Student: Which surface does the binder cover on this VRR-NUC domain-containing protein from Eubacteriales?

Target: MKGEDLEQATVIQWCNLQSCKYEELKWIFHCPNESKRSPKYGAKLKKLGMRAGVPDILLLAPKGKYLGLAIEMKYGKNKCTIEQAKWLDWLYKQGYMCKVCWSADDAIAVIKEYLGIK

Starting binder: MSEEEKFELREEAFIKAMQKHAKFVRKNGFKATKSKEFKKSLKRIFKALQELKGENGDVVTVPDFLN

The predicted pose of the binder on its target:
């Protein structure tokens, strides 16, 4: 498992464990980078440059003025692709809080702050 | 229909599902999360996102309210 994928799995595991206490965590969508069930389709989309840039984590729980939280997970010196940036911009204009995080700890901290979890 | 056109249609469907959800949430405020329509709108988003990622995509959600 790659470092970025491991960080994403860590965040999702934390959300699952905490969702019994904080119900809003049940409204997280996780969008893994690769399909294990359809590797030929995923490889085809990647070859054509048509991979969706939808953020890795979408928390569709409204809070305050925000409709939800979108997190793009990065590892090391990686930056958002043009497609990822377009999706984050669109979500921002829709009223989402949008963050780019380079670790599970950063993403978990953002989620805690968004939901008001101590 | 080309693969590019299919992808664009799936992308549009996801955008529309997200916009419909946003409209519902804006209209109903924080109480939106307590209605069955909230869960239905999340279900529509999930299905559209799953189709965008491919027929057997790996969109993983935190569970059971989608059932």
């Amino acid at each position: 498992m790659k470092g970025e994928d491991l960080e994403q799995a860590t965040v999702i595991q934390w959300c699952n464990l905490q969702s019994c206490k904080y119900e809003e965590l049940k409204w997280i969508f996780h969008c893994p980078n690769e399909s294990k069930r359809s590797p030929k389709y995923g490889a085809k989309l990647k070859k054509l440059g048509m991979r969706a840039g939808v953020p890795d984590i979408l928390l569709l729980a409204p809070k305050g003025k925000y409709l939800g939280l979108a997190i793009e997970m990065k590892y090391g010196k990686n930056k958002c692709t043009i497609e990822q940036a377009k999706w984050l911009d669109w979500l921002y204009k829709q009223g989402y809080m949008c963050k780019v995080c380079w670790s599970a700890d950063d993403a978990i901290a953002v989620i805690k702050e968004y939901l008001g979890i101590k | 229909m080309s693969e590019e056109e299919k992808f664009e249609l799936r992308e549009e469907a996801f955008i529309k599902a997200m916009q419909k959800h946003a409209k519902f949430v804006r209209k109903n405020g924080f109480k939106a999360t307590k209605s069955k329509e909230f869960k239905k709108s999340l279900k529509r988003i999930f299905k559209a996102l799953q189709e965008l990622k491919g027929e057997n995509g790996d969109v993983v959600t935190v569970p059971d309210f989608l059932n």

Tutor: A broad, largely hydrophobic one. Binder helix 1 lies over target W87 and W90, helix 2 covers target W27, F29 and L60, and the tail runs alongside target I28 and H30. All structures and outcomes here come from prediction, with nothing measured in a lab.

Student: What does F38L do? In helix 2, F38 rests on target W27 and P62.

Tutor: The mutant ranks worse than the incumbent, our best design so far. Leucine keeps W27 but loses P62, probably being too small to span both.

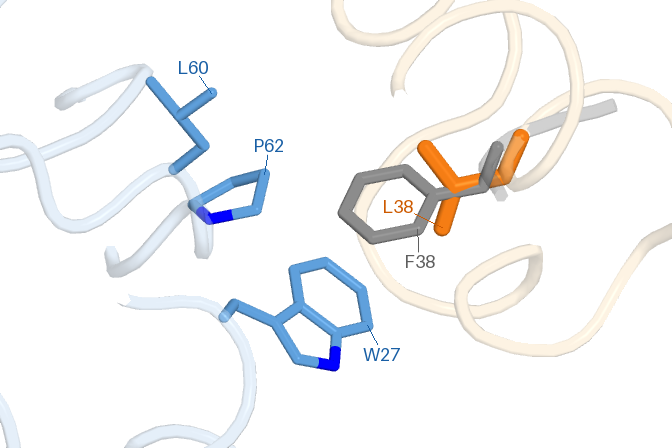
F38L near target W27, L60 and P62, with the old side chain gray, the new one orange and target residues blue. The close-ups each come from a single predicted structure, whose polar contacts are dashed; the description keeps to bonds found in a majority of the models.

Student: And T33G/D58L? These loop residues touch target W27 and P62, and target P32, respectively.

Tutor: The predicted effect is strongly negative. Glycine only grazes W27, leucine meets target C31, and the tail loses backbone hydrogen bonds to target I28 and H30. Either edit might unsettle its loop.

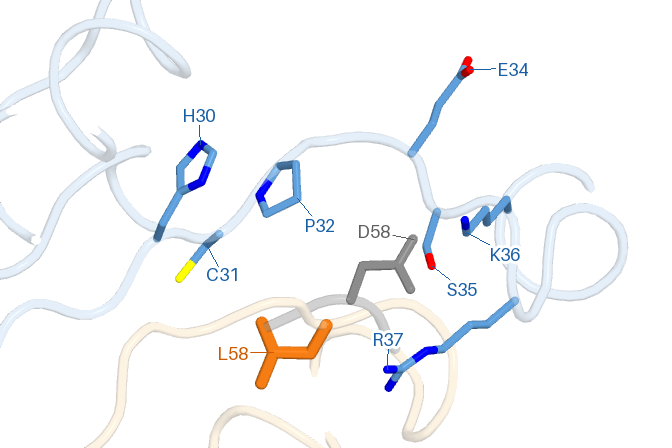
D58L beside target H30, C31, P32 and R37.

Student: F65A removes a tail ring that lies against target K26 and W27.

Tutor: The ranking hardly moves. Alanine still touches W27, so the ring seems dispensable.

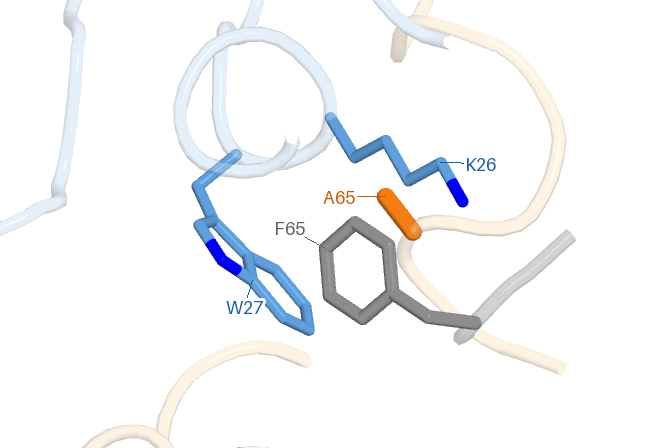
F65A with target K26 and W27.

Student: What about M18Q/D58S? M18 in helix 1 contacts target W90 and Y96, while D58 touches target P32.

Tutor: It ranks far worse, and the binder shifts. Glutamine keeps both aromatic partners and hydrogen-bonds to Y96, but serine has no stable contact. A polar group may suit that aromatic patch poorly, or losing aspartate may be the cost.

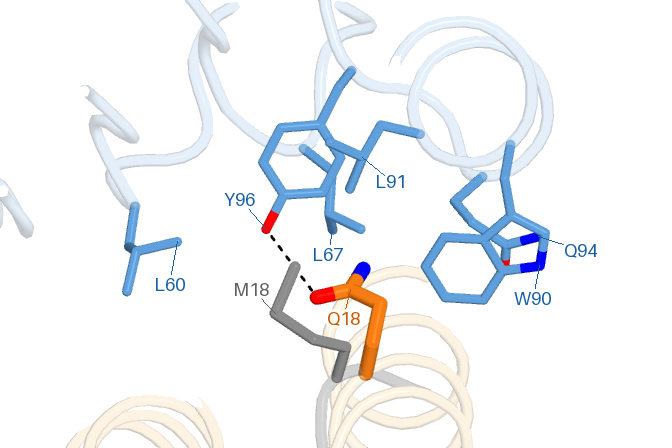
M18Q among target W90, L91, Q94 and Y96.

Student: D64K reverses a tail charge that has no lasting target contact.

Tutor: The predicted effect is neutral. Lysine finds no partner either, which probably explains the indifference.

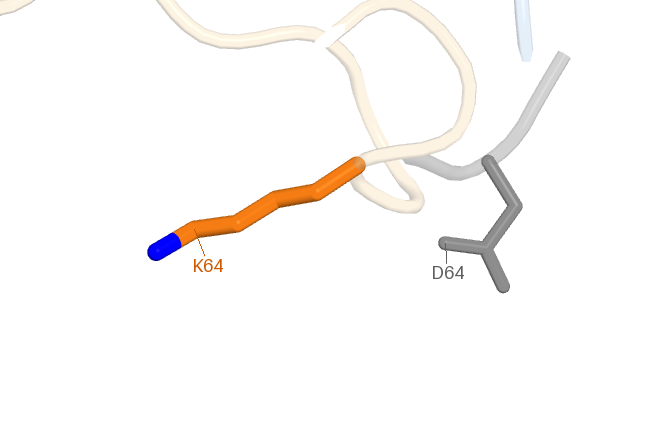
D64K, with the old binder overlaid on the new pose and no target residue near enough to draw.

Student: F7Y/F14W enlarges two rings in helix 1. F7 touches target M50, R51 and A52, and F14 touches target V54 and W87.

Tutor: That mutant ranks much worse. Tyrosine hydrogen-bonds to the backbone of R51 and A52, and tryptophan adds target W90, yet the tail loses contacts with target F29 and H30. Extra bulk may disturb the overall fit, though neither edit is isolated.

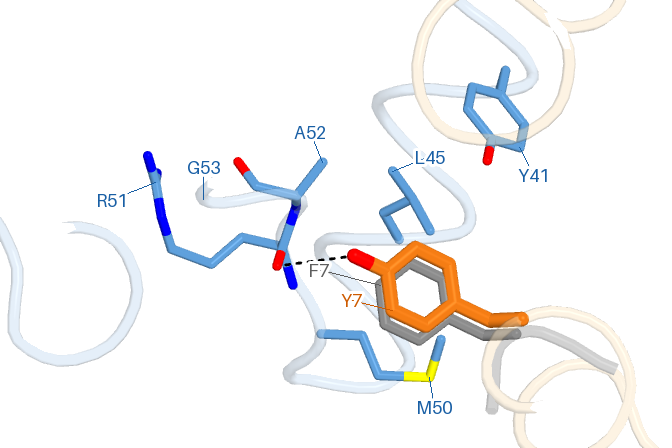
F7Y near target L45, M50, R51 and A52.

Student: And V59S, where the tail only brushes target H30 and P32?

Tutor: It ranks about level. Serine also makes only glancing contact, so hydrophobicity seems unimportant here in this design. The tail's backbone bond to H30 moves from binder V60 to T61.

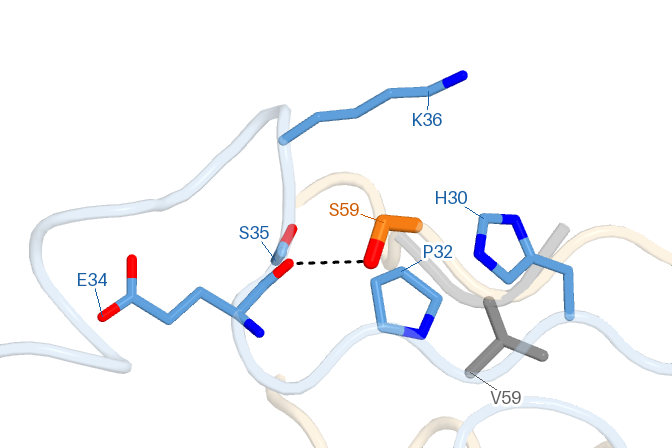
V59S near target H30, P32 and S35.

Student: How does I45F/F65I fare? I45 in helix 2 sits on target F29 and L60, and F65 on target K26 and W27.

Tutor: Far worse, with no reliably predicted binding arrangement. Since position 65 tolerates alanine, I suspect crowding by phenylalanine at 45, but the pair cannot establish that.

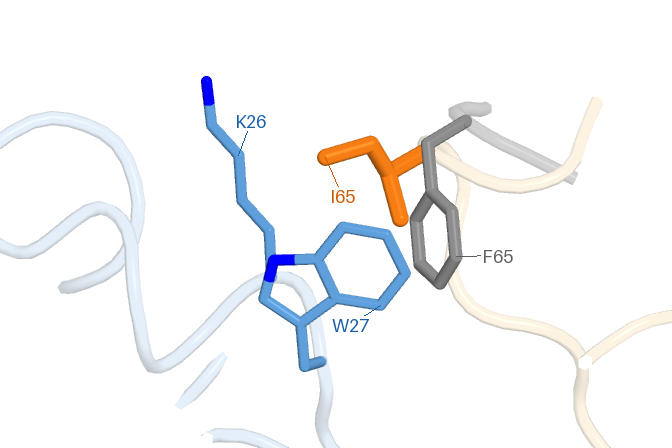
F65I with target K26 and W27.

Student: E4N changes a residue early in helix 1 that touches target M50.

Tutor: The ranking is essentially unchanged. Asparagine scarcely reaches M50, suggesting that this edge contact contributes little.

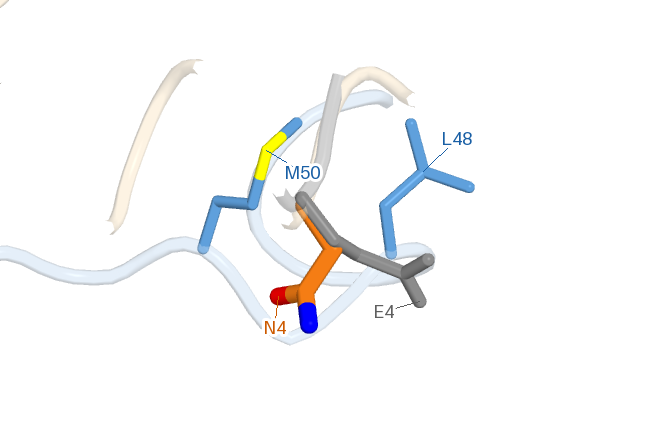
E4N near target L48 and M50.

Student: What of L49R/K53E in helix 2? L49 contacts target C31 and V54, and K53 hydrogen-bonds to the backbone of target P32.

Tutor: The predicted effect is negative. Arginine keeps V54 and bonds to the backbone of target P55, while glutamate touches target C31 and A52 but loses the P32 bond. Charge in a hydrophobic spot and the loss of a hydrogen-bond donor are both plausible costs.

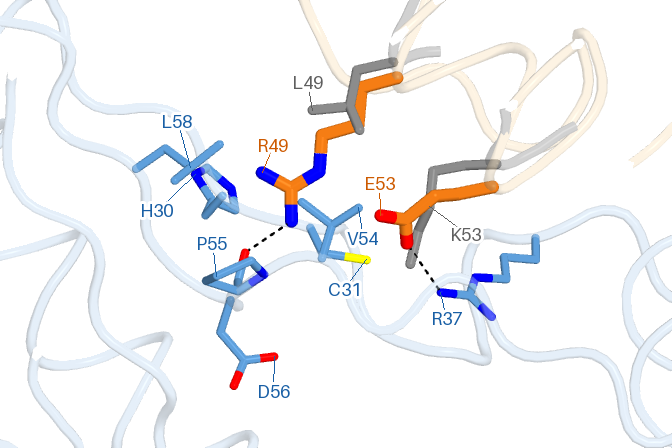
L49R/K53E near target C31, V54 and P55.

Student: P63T replaces a tail proline that just grazes target N16.

Tutor: This ranks better and becomes the incumbent. Threonine rests against target K26, and binder M18, H21 and F38 gain contacts with target L60. Removing proline's backbone constraint may let the binder settle more comfortably.

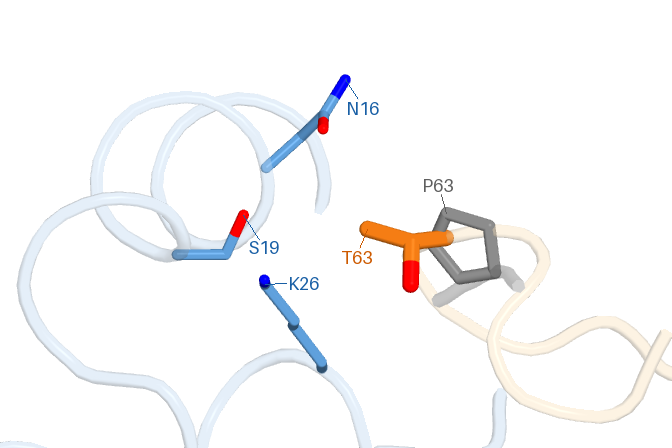
P63T near target N16, S19 and K26.

Student: With P63T carried forward, what does L42V do? L42 in helix 2 lies on target F29 and L60.

Tutor: It ranks worse. Valine keeps both and adds target W27, so lost partners at this position don't explain it. Its shorter, beta-branched side chain may fill the space less well or weaken the helix.

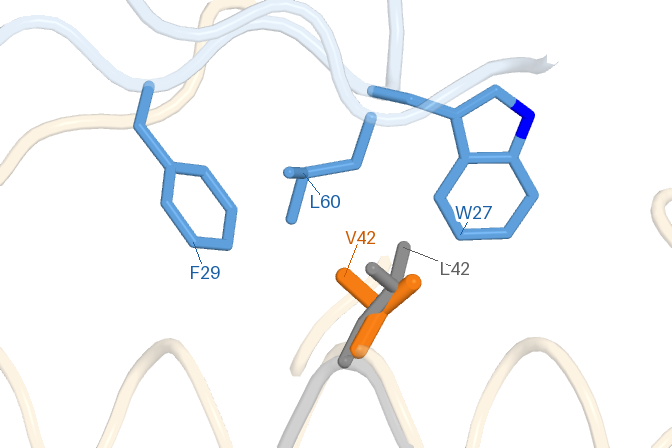
L42V against target W27, F29 and L60.

Student: And L52S, where helix 2 meets target A52?

Tutor: The predicted effect is large and negative. Serine holds no consistent contact, presumably being too short and polar to cover that spot.

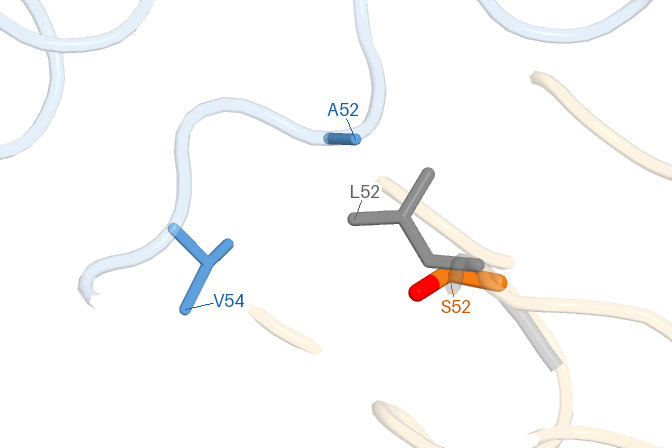
L52S near target A52 and V54.

Student: E11W puts a large ring in helix 1, where glutamate lies against target W87.

Tutor: It falls far below the incumbent. Tryptophan keeps W87 and adds target M50, but binder F14 and L49 lose target V54. The ring may wedge its neighbours away.

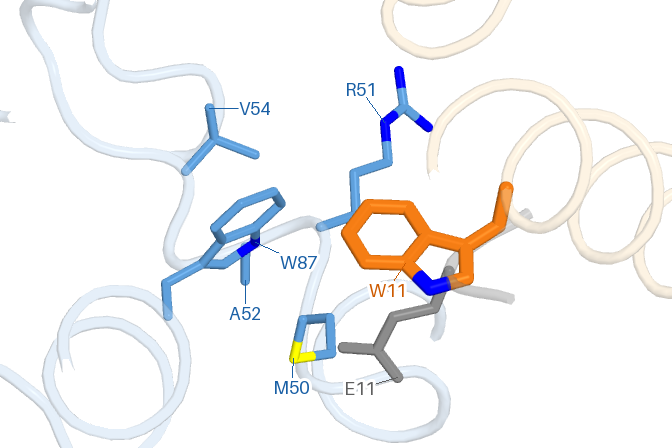
E11W among target M50, V54 and W87.

Student: Then E11D, which keeps the charge beside target W87?

Tutor: That ranks worse too, though less severely. Aspartate still touches W87, while binder F7 moves from target M50 toward K86, W87 and W90. Both substitutions suggest that glutamate's length and shape help seat helix 1.

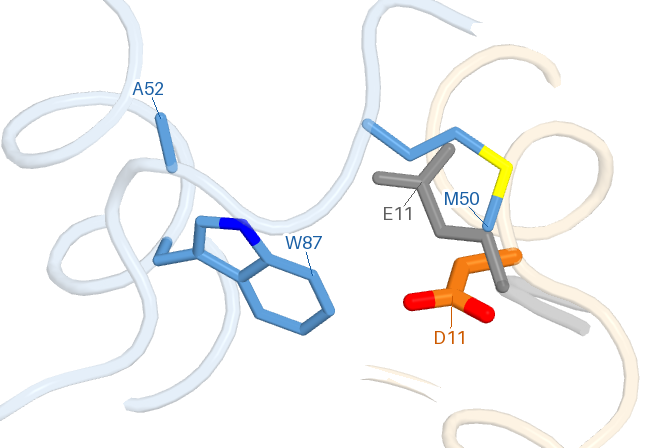
E11D near target M50, A52 and W87.

Student: What about L49R without K53E? In the incumbent, L49 touches target V54.

Tutor: The mutant ranks far worse. Arginine retains V54 but makes no hydrogen bond to the target, so a partly buried charge is the likely problem. The earlier pair lacked P63T, so we cannot conclude that K53E softens the penalty.

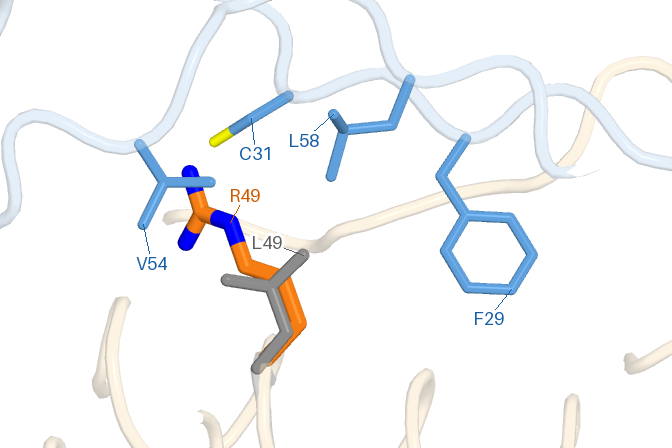
L49R among target F29, C31, V54 and L58.

Student: And F30K/N56L? Both are loop residues, with F30 skimming target P62, and N56 skimming target G42, L45 and M50.

Tutor: The predicted effect is positive, and both edits are kept. Lysine has no persistent target contact. Leucine nestles against target L45, M50, R51 and A52, and its backbone hydrogen-bonds to target K46. Filling that largely nonpolar patch is a plausible explanation, although neither edit is tested alone.

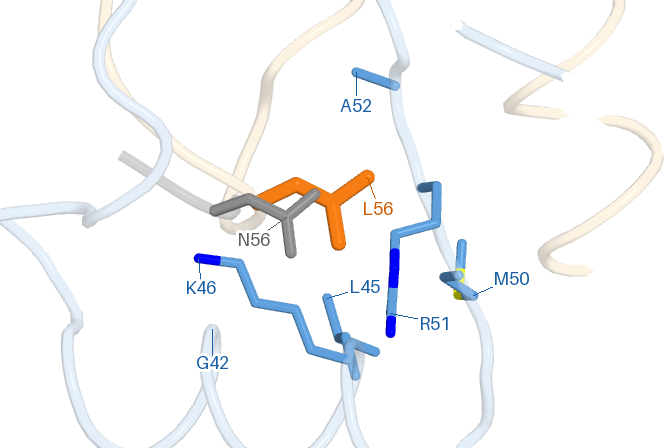
N56L among target L45, K46, M50, R51 and A52.

Student: Which design is best overall?

Tutor: F30K/N56L/P63T, which ranks far better than the start and has a confidently predicted interface.

Final binder: MSEEEKFELREEAFIKAMQKHAKFVRKNGKKATKSKEFKKSLKRIFKALQELKGELGDVVTVTDFLN

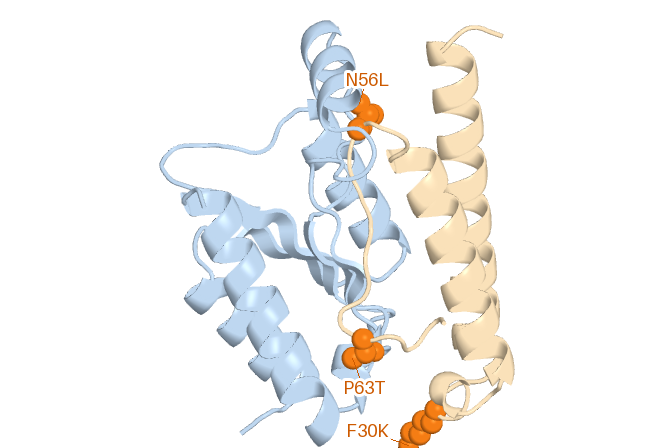
The final complex, with the target pale blue, the binder pale orange and side chains that differ from the start as orange spheres.

Student: So what does this target want from a binder?

Tutor: The predictions favor hydrophobic side chains of fitting size: binder F38 over target W27 and P62, L42 by target W27 and L60, L49 at target V54, and L52 near target A52. In helix 1 they favor glutamate at 11, against target W87. Binder F7, F14, M18 and I45 also line the interface, though the case for keeping them rests on paired edits.

In the tail, they favor threonine over proline at 63 and, alongside F30K, leucine at 56. Binder D58 looks worth keeping, since it forms a salt bridge with target R37 in the final model, though it too is only changed in pairs. Positions 4, 59, 64 and 65 tolerate the single edits tried. The predictions argue against shrinking the hydrophobic residues of helix 2, putting arginine at 49, or adding bulk at 11, even where an edit creates new contacts.